# Side Chains at a Helical Interface: A Minibinder Against a Viral A-Type Inclusion Protein

## The target surface

The target is a viral A-type inclusion protein from Flavobacteriales, possibly one domain of it. The binder covers a mostly helical surface: greasy and aromatic side chains in the middle, acidic ones toward the edges, and a proline-rich loop alongside. The binding outcomes below, like the structures, are computed predictions, not laboratory measurements.

Target sequence: MRRLSLFLFVALLFAACGNDKAQIESLEQEVLELHDEVMAKMSDLAKYEEALAKSVADTTAALDSAAKIEMDSTRARVLRAHQGMLDWMRQYDPPSVDESAEVAKAYLEEQRDKMQRLKELTNQSIEEASAILNE

Starting binder sequence: DELKERLLEAIELIAAYFFFLLKVVKRRIRRSGGGGEEAAEKLEELEEIARSFIEKLKLLIEELAQ

Predicted complex (target, then binder):
């Protein structure tokens, strides 16, 4: 009876470890997929920032204060997306093998949420910049 | 001046991505268990070489822009 209970307890621990490992790997894959989506747009962010900066610099002193404000505001969002991605890559610290599953999952969920917000900012910034520059 | 700034910005992006990838790969190797520590140490050696290369590249760009 005591040995049967220990065997059942050990079997449950193995099942829990396998489930946790799969969940951590799935979360990590989600984070990396979001990263790849944003990474694919980093050159566009750089190009739009440069184009917006040149458009503001090339504008004569003629009627343009509202347009200049809009271009500067959009440029600021493009820069925030670009810098935010660099900052995220520098701070990302994949969980160690020694980390508890609960802590690893919570960290990866937080990083997924950060990457989702970076993706949204990136896509919005590109859409805005494209609209301004193609008009 | 403006070309120099664009090149340095591109290098910062490439470096950040490369070191990010090294972090991911090193963690996966260590998570695999057994024998992975030697491979991870090799990647740390590569990381140090890459940091030196990036610094030398930046210095060269600053000299050539003048």
């Amino acid at each position: 009876m005591r040995r049967l209970s220990l065997f059942l307890f050990v079997a449950l621990l193995f099942a829990a470890c396998g489930n946790d490992k799969a969940q951590i790997e799935s979360l990590e894959q989600e984070v990396l997929e979001l990263h790849d989506e944003v990474m694919a747009k980093m050159s566009d962010l750089a190009k739009y920032e440069e184009a917006l900066a040149k458009s503001v610099a090339d504008t004569t002193a003629a009627l343009d204060s509202a347009a200049k404000i809009e271009m500067d505001s959009t440029r600021a969002r493009v820069l925030r997306a670009h810098q935010g991605m660099l900052d995220w890559m520098r701070q990302y610290d994949p969980p160690s093998v020694d980390e508890s599953a609960e802590v690893a999952k919570a960290y990866l969920e937080e990083q997924r949420d950060k990457m989702q917000r970076l993706k949204e900012l990136t896509n919005q910034s590109i859409e805005e910049a494209s609209a301004i520059l193609n008009e | 001046d403006e070309l120099k700034e664009r090149l340095l910005e591109a290098i910062e992006l490439i470096a950040a991505y490369f070191f990010f990838l090294l972090k991911v790969v090193k963690r996966r190797i260590r998570r695999s268990g057994g024998g992975g520590e030697e491979a991870a140490e090799k990647l740390e050696e590569l990381e140090e070489i890459a940091r030196s290369f990036i610094e030398k590249l930046k210095l060269l760009i600053e000299e050539l822009a003048q």

The target's greasy centre includes Leu32, His35, Met39, Leu86, Trp88 and Met89. Glu25, Glu28 and Glu50 supply negative charge, Arg90 supplies positive charge, and Tyr92, Pro94, Pro95 and Val97 belong to the loop.

The binder is a 66-residue minibinder whose first helix makes the main contacts. Its Leu13, Tyr17 and Phe20 face the greasy centre, Lys23 and Arg27 reach the loop, and Arg6, Glu12 and Arg31 pair with charged target residues. Each design below changes the parent sequence, meaning the best design so far.

## The middle and ends of the first helix

The first design combines Ala10 to Ser with Tyr17 to Ala. Ala10 has no steady target contact, while Tyr17 lies against His35, Met39 and Met89. The design is expected to bind about as well as the parent sequence, which stays in place. Ala17 keeps only light contact with Met39 and Met89, while the binder's Ala16 now leans on Met89. The contacts do not explain why so large a trim costs so little.

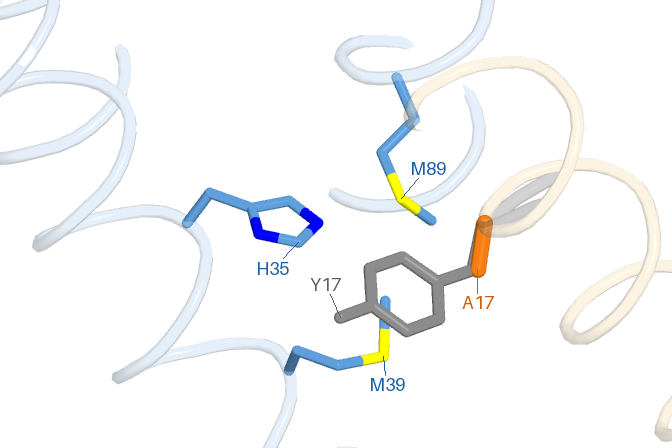
With the old side chain in gray, the new one in orange and target residues in blue, this close-up shows Tyr17 to Ala near His35, Met39 and Met89. Each close-up shows one of several predicted models, with close polar atoms joined by dashes; only those that persist from model to model count as bonds in the text.

The next design changes Arg6 to His and Arg31 to Gln. Arg6 forms a salt bridge with Glu50, though Lys54, a like charge, is close by; Arg31 pairs with Glu28 and touches Val97. Predicted binding is essentially unchanged, so the parent sequence stands. His6 only grazes Glu50, and Gln31 keeps Val97 but not the salt bridge. Arg27 now pairs with Glu28, which may offset part of the lost charge pairing.

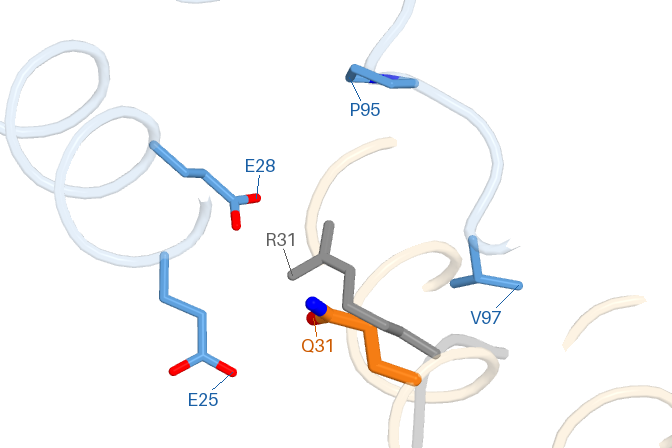
Arg31 to Gln is shown beside Glu25, Glu28, Pro95 and Val97.

## The aromatic patch and the proline loop

Three neighbours change together here: Tyr17 to Ile, Phe20 to Val and Lys23 to Phe. Tyr17 has the contacts already described. Phe20 covers Leu32, His35, Trp88, Met89 and Tyr92, and Lys23 hydrogen-bonds to the backbone of Met89, Arg90 and Tyr92 while lying along Pro94. Predicted binding is far weaker, and the parent sequence is kept. The model finds no trustworthy placement, so new contacts cannot be read. One likely factor is that phenylalanine cannot replace lysine's charged, hydrogen-bonding end.

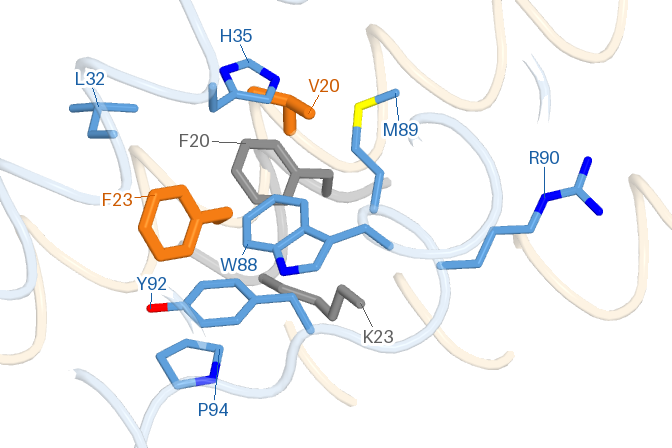
Phe20 to Val and Lys23 to Phe are shown with Leu32, His35, Trp88, Met89, Arg90, Tyr92 and Pro94.

Now the changes are Leu8 to Tyr, Tyr17 to Ala and Arg27 to Lys. Leu8 has no steady contact. Arg27 pairs with Asp93, hydrogen-bonds to the backbone of Pro94 and Pro95, and rests on both prolines and Ser96. This design underperforms the parent sequence in silico and is not carried forward. Lys27 keeps the prolines but pairs with Glu28 instead, without the backbone bonds. Since Ala17 also appears in the near-neutral first design, suspicion falls on the other two changes, though neither is isolated.

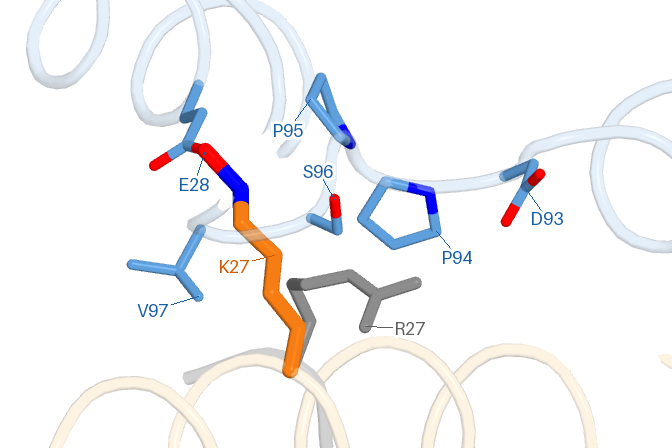
Arg27 to Lys is shown near Glu28, Asp93, Pro94, Pro95, Ser96 and Val97.

## The Leu86 side and the Glu28 side

Next come Ala16 to Leu and Val24 to Phe. Ala16 makes only slight contact with Leu86, Met89 and Arg90, and Val24 sits against Leu32. The modelled interface deteriorates, leaving the parent sequence unchanged. Leu16 fills in against all three of its neighbours, and Phe24 reaches Glu28 as well as Leu32. Yet Arg6 loses its packing on Glu50, Leu13 loses Leu86 and Tyr17 loses Met89. The added bulk may be crowding out contacts that were already good.

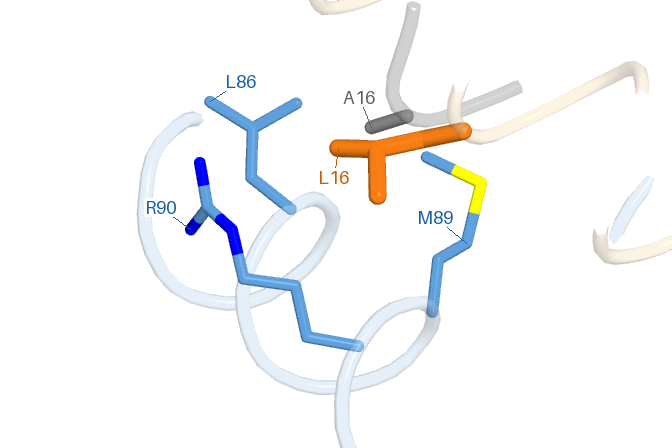
Ala16 to Leu is shown against Leu86, Met89 and Arg90.

Another design changes Glu12 to Met, Leu13 to Val and Phe20 to Leu. Glu12 forms a salt bridge with Arg90; Leu13 touches Met39, Met42 and Leu86; Phe20 covers the aromatic patch. The combination is expected to be a weaker binder, so it is set aside. Met12 hardly meets Leu86, Val13 keeps its predecessor's contacts, and Leu20 gives up Leu32. Leucine also lacks the aromatic ring that suits Trp88 and Tyr92, a plausible contributor among three changes.

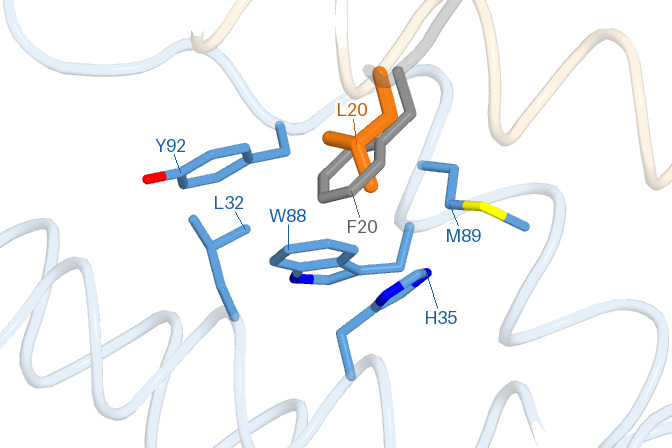
Phe20 to Leu is shown with Leu32, His35, Trp88, Met89 and Tyr92.

Arg28 to Lys is now paired with Leu57 to Ala, in the second helix. Arg28 only brushes Gln29 and Leu32, and Leu57 has no steady target contact. The design performs about level with the parent sequence in silico, which remains the reference. Neither new residue gains a firm contact. Residues that contribute little before a change can be expected to matter little after it.

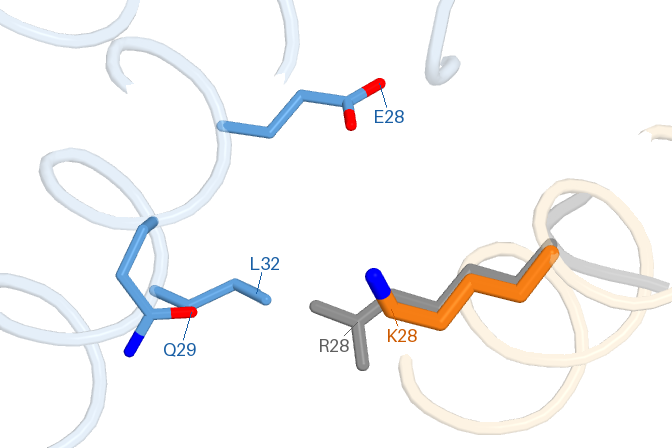
Arg28 to Lys is shown near Glu28, Gln29 and Leu32.

The following design changes Leu3 to Glu, Leu13 to Ala and Ala16 to Val. Leu3 has no steady contact, Leu13 touches Met39, Met42 and Leu86, and Ala16 meets its neighbours only lightly. This design is predicted to improve binding and becomes the new parent sequence. Val16 now covers Leu86, Met89 and Arg90, while Ala13 keeps just a trace of Leu86. Arg6 adds a salt bridge with Glu49, and Phe20 loses Leu32. Valine's moderate size may suit position 16, but the three changes are not separated.

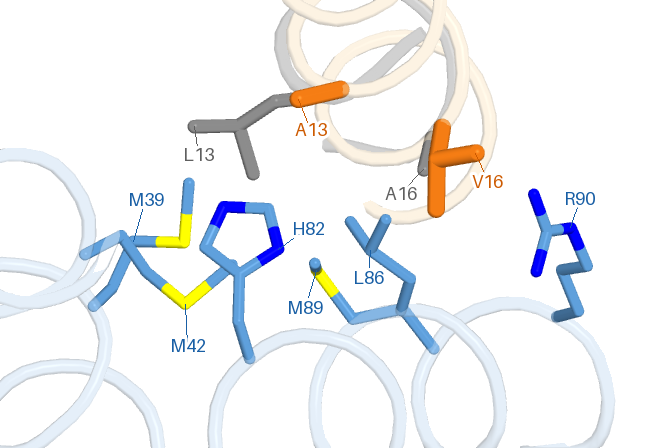
Leu13 to Ala and Ala16 to Val are shown among Met39, Met42, His82, Leu86, Met89 and Arg90.

## The His35 to Tyr92 centre

From this new parent, Tyr17 becomes Phe, Phe20 becomes Leu and Arg27 becomes Lys. Tyr17 still meets His35, Met39 and Met89; Phe20 covers His35, Trp88, Met89 and Tyr92; Arg27 rests on Pro94, Pro95 and Ser96 and bonds to the backbone of Pro95. Predicted binding is weaker, and the parent sequence holds. Phe17 keeps every contact of Tyr17. Leu20 loses Trp88, and Lys27 pairs with Asp93 while holding only Pro94 in the loop. The missing ring at position 20 is again a reasonable suspect.

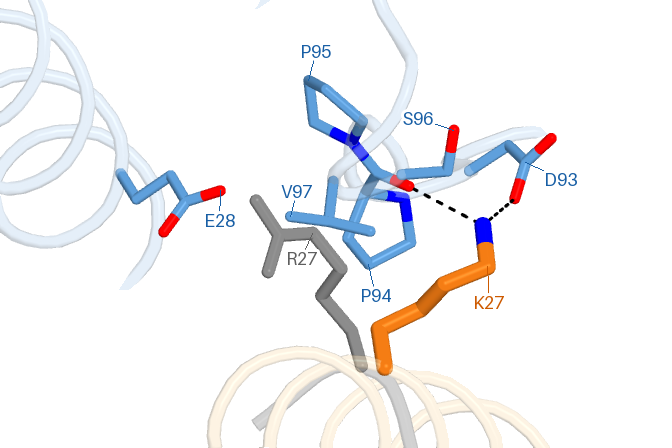
Arg27 to Lys is shown with Glu28, Asp93, Pro94, Pro95, Ser96 and Val97.

Glu12 to Gln, Phe20 to Ala and Lys23 to Tyr come next. They replace the salt bridge to Arg90, the aromatic cover over Trp88 and its neighbours, and the lysine bonded to the backbone of Met89, Arg90 and Tyr92. The design is predicted to impair binding severely, and the parent sequence is retained. No dependable placement emerges, so no new contacts can be described. Alanine is probably too small to cover what phenylalanine covers.

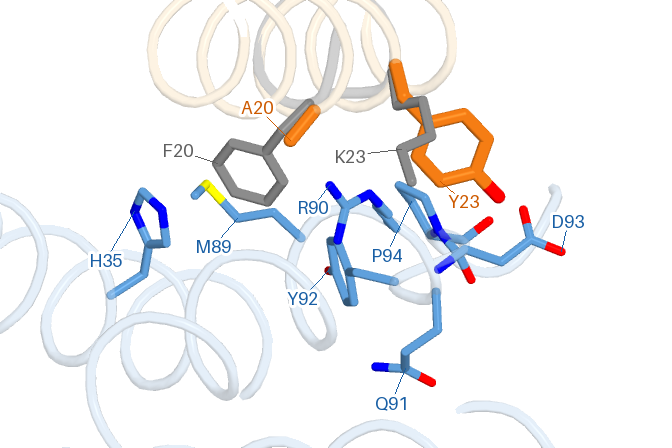
Phe20 to Ala and Lys23 to Tyr, laid onto the earlier design's pose, are shown near His35, Met89, Arg90, Gln91, Tyr92, Asp93 and Pro94.

A further design takes Val16 to Ala, Tyr17 to Glu and Lys23 to Asn. Val16 covers Leu86, Met89 and Arg90; the other two have the roles already described. In silico it underperforms the parent sequence by a wide margin and goes no further. Ala16 keeps only Met89. Glu17 hydrogen-bonds to His35 and still touches both methionines, but Asn23 merely skims Tyr92 and Asp93. Asparagine, shorter and uncharged, likely cannot do lysine's work.

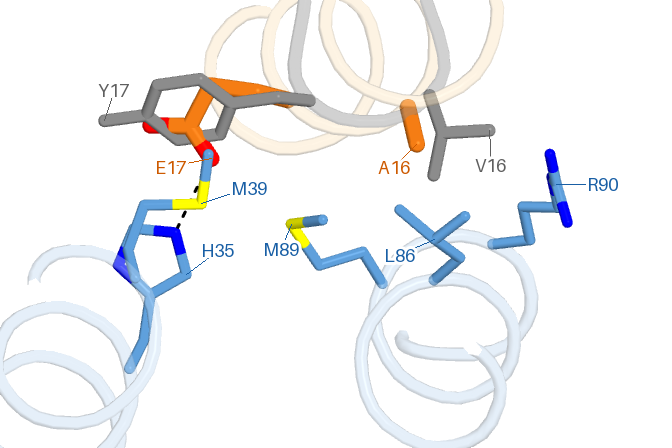
Val16 to Ala and Tyr17 to Glu are shown near His35, Met39, Leu86, Met89 and Arg90.

Here Arg6 becomes Gly, Tyr17 becomes Lys and Lys23 becomes Ser. Arg6 currently pairs with Glu49 and Glu50, Tyr17 sits in the greasy centre, and Lys23 anchors the loop. A much weaker binder is expected, and the parent sequence survives. Gly6 and Ser23 have no steady contact, Lys17 retains only Met39, and the whole binder shifts on the target. Serine is probably too short to replace lysine's reach.

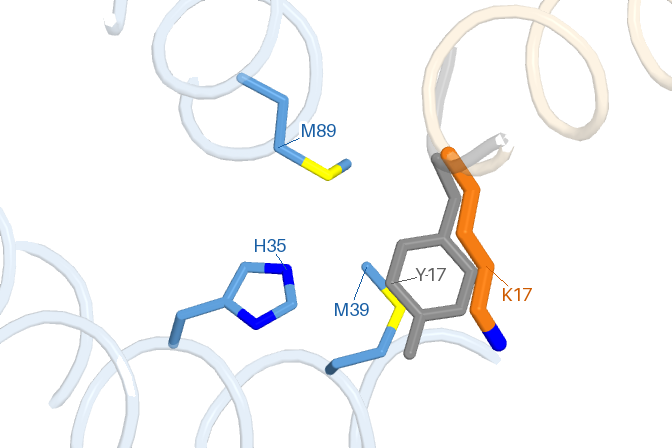
Tyr17 to Lys is shown against His35, Met39 and Met89.

## Between Glu28 and the loop

Ala13 to Leu is joined by Arg31 to Tyr. Ala13 only grazes Leu86, while Arg31 pairs with Glu28 and touches Val97. The modelled interface deteriorates, so neither change is kept. Leu13 regains Met39, Met42 and Leu86, and Tyr31 meets Lys21 and Val97. Elsewhere, Arg6 loses Glu49 and Arg27 loses Pro95 and Ser96. More contact at the changed positions does not bring a better prediction, and the contacts do not identify the cause.

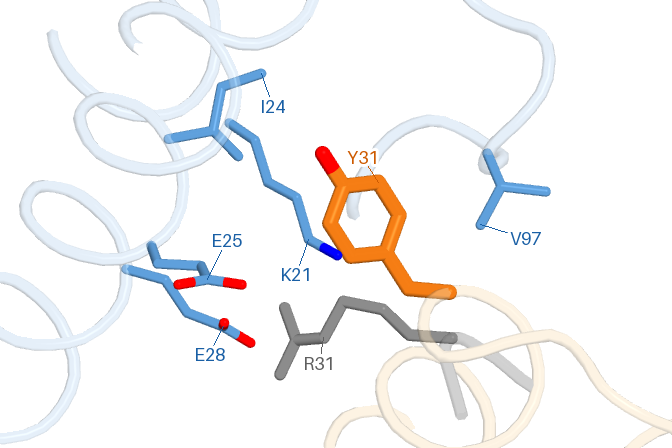
Arg31 to Tyr is shown near Lys21, Ile24, Glu25, Glu28 and Val97.

Three polar replacements follow: Arg6 to Asn, Ala13 to Ser and Tyr17 to Asn. The old residues provide, in turn, salt bridges to Glu49 and Glu50, a light touch on Leu86, and cover over His35, Met39 and Met89. Predicted strength barely moves, and the parent sequence continues. Asn6 just reaches Glu50, and Ser13 has only faint contacts. Asn17 keeps both methionines and hydrogen-bonds to His35, which may partly compensate for the lost ring.

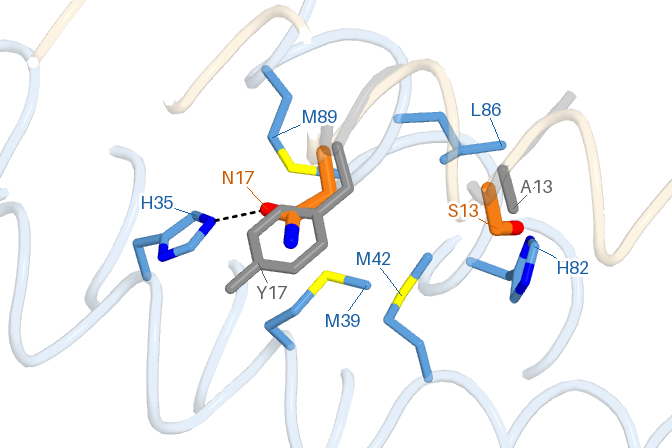
Ala13 to Ser and Tyr17 to Asn are shown among His35, Met39, Met42, His82, Leu86 and Met89.

Tyr17 to Trp and Lys23 to Gln make up another design. Tyr17 touches His35 and two methionines, and Lys23 bonds to three backbone positions and lies on Pro94. It is expected to be a weaker binder, so the parent sequence remains. Trp17 loses His35. Gln23 keeps its bond to the backbone of Tyr92 but loses those to Met89 and Arg90, along with Pro94. Glutamine's shorter, neutral side chain may be an incomplete stand-in.

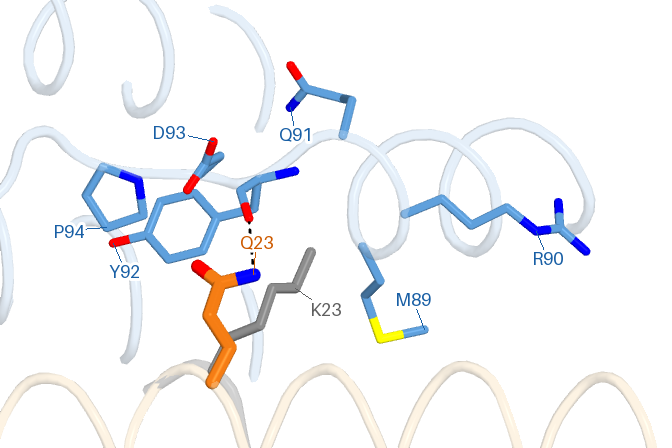
Lys23 to Gln is shown with Met89, Arg90, Gln91, Tyr92, Asp93 and Pro94.

Tyr17 to Met is then combined with Arg27 to Tyr. Arg27 rests on Pro94, Pro95 and Ser96 and bonds to the backbone of Pro95. The prediction is about even with the parent sequence, which is not replaced. Met17 retains only Met39, and Tyr27 only Pro94. Arg28 now pairs with Glu28, which may make up for some of the loss.

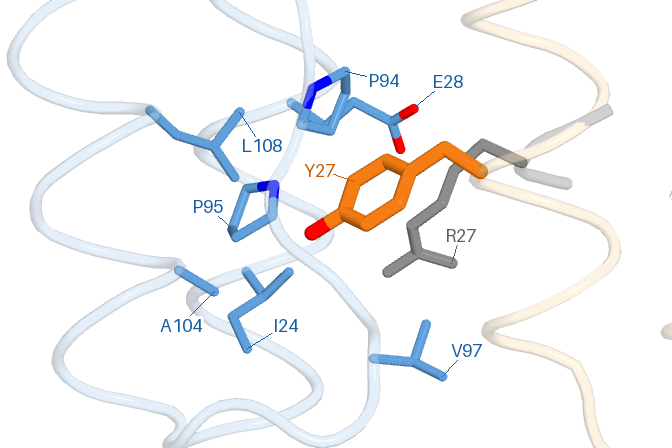
Arg27 to Tyr is shown near Ile24, Glu28, Pro94, Pro95, Val97, Ala104 and Leu108.

Phe20 to Met and Arg31 to Asn are tried together. Phe20 covers His35, Trp88, Met89 and Tyr92; Arg31 holds Glu28 and Val97. Predicted binding is weaker, and the design is dropped. Met20 touches the same four residues, while Asn31 bonds to the backbone of Pro95 and Val97 but loses Glu28. Methionine matches the contacts without supplying an aromatic ring, which may be part of the difference.

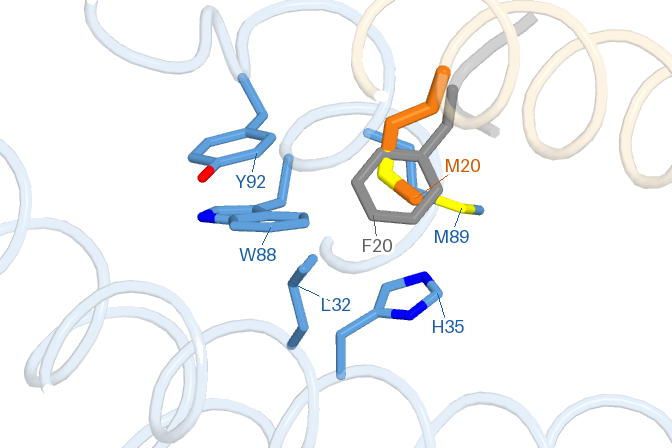
Phe20 to Met is shown with Leu32, His35, Trp88, Met89 and Tyr92.

## The Arg90 edge and the Leu32 patch

Glu9 to Arg accompanies Glu12 to Met. Glu9 has no steady contact, and Glu12 forms the salt bridge with Arg90. The design outperforms its parent in silico and becomes the new parent sequence. Neither new residue holds a steady target contact. Instead, Phe19 now rests on Arg90, Phe20 regains Leu32 and Arg27 touches Glu28. These gains may contribute, but the contacts do not show how the two changes produce them.

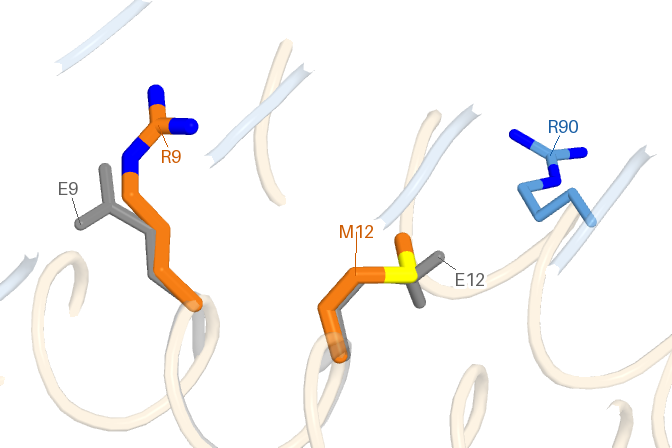
Glu9 to Arg and Glu12 to Met are shown near Arg90.

Against that parent, Phe20 becomes Leu and Val24 becomes Pro. Phe20 covers Leu32, His35, Trp88, Met89 and Tyr92, and Val24 also sits on Leu32. Predicted binding is far weaker, so the parent sequence stands. No reliable placement is found. Proline tends to break helices, and position 24 lies within one, so a disturbed helix is a likely contributor.

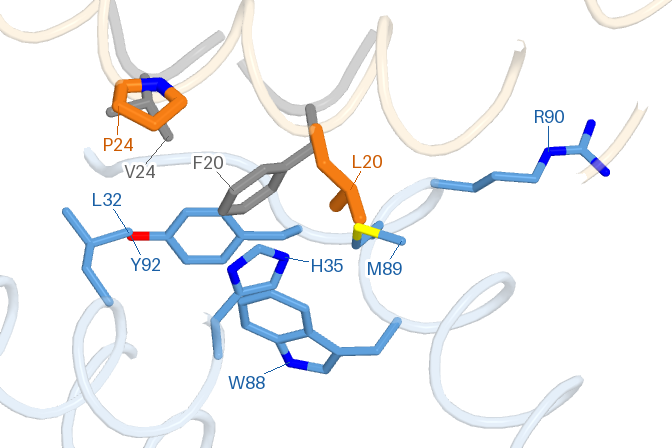
Phe20 to Leu and Val24 to Pro, laid onto the earlier design's pose, are shown near Leu32, His35, Trp88, Met89, Arg90 and Tyr92.

## The final interface

The overall best is the design that introduced Arg9 and Met12. It differs from the start by Leu3 to Glu, Glu9 to Arg, Glu12 to Met, Leu13 to Ala and Ala16 to Val, and is predicted to bind better than the start.

Final binder sequence: DEEKERLLRAIMAIAVYFFFLLKVVKRRIRRSGGGGEEAAEKLEELEEIARSFIEKLKLLIEELAQ

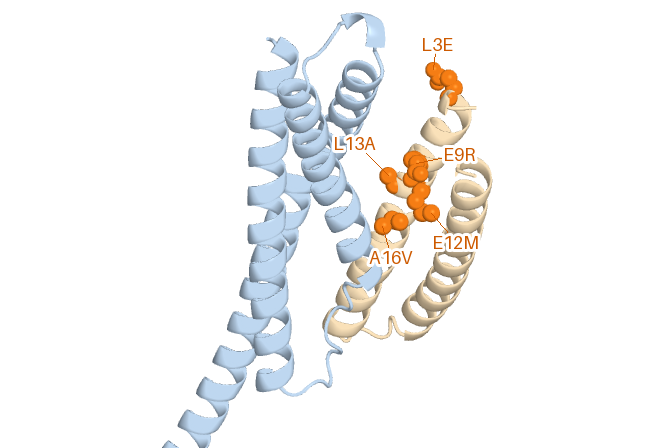
The whole final complex is shown with the target in pale blue, the binder in pale orange and the side chains that differ from the start as orange spheres.

## What this target wants from a binder

Most changes arrive in groups, so these lessons are what the predictions favor, not proven rules.

The clearest preferences are at positions 20 and 23. Phenylalanine at 20 covers the patch from Leu32 to Tyr92, and every design replacing it, whether with valine, leucine, alanine or methionine, is predicted to be worse. Position 23 favors lysine, long and positively charged, bonding to the backbone of Met89, Arg90 and Tyr92. Its aromatic and shorter polar replacements all appear in weaker designs.

Position 16 seems to favor the middle size, valine, over alanine or leucine. Position 13 appears to suit a small residue: alanine arrives with an improvement, serine is roughly neutral, and leucine's return accompanies a decline. At 24, valine is the safe choice, with proline the one to avoid most.

Other sites are less strict. Position 17 touches the centre, yet alanine, asparagine and methionine each appear in near-neutral designs; glutamate and lysine appear only in much weaker ones. Arginine at 27 and 31 suits the loop and nearby Glu28, but tyrosine at 27 and glutamine at 31 are tolerated in some combinations. Position 6 accepts histidine or asparagine, while glycine appears in a much weaker design. The salt bridge from Glu12 to Arg90 looks dispensable, at least alongside Arg9.

The overall pattern is an aromatic centre, a long positive anchor at the loop, and modest bulk near Leu86. Adding contacts does not by itself improve the prediction.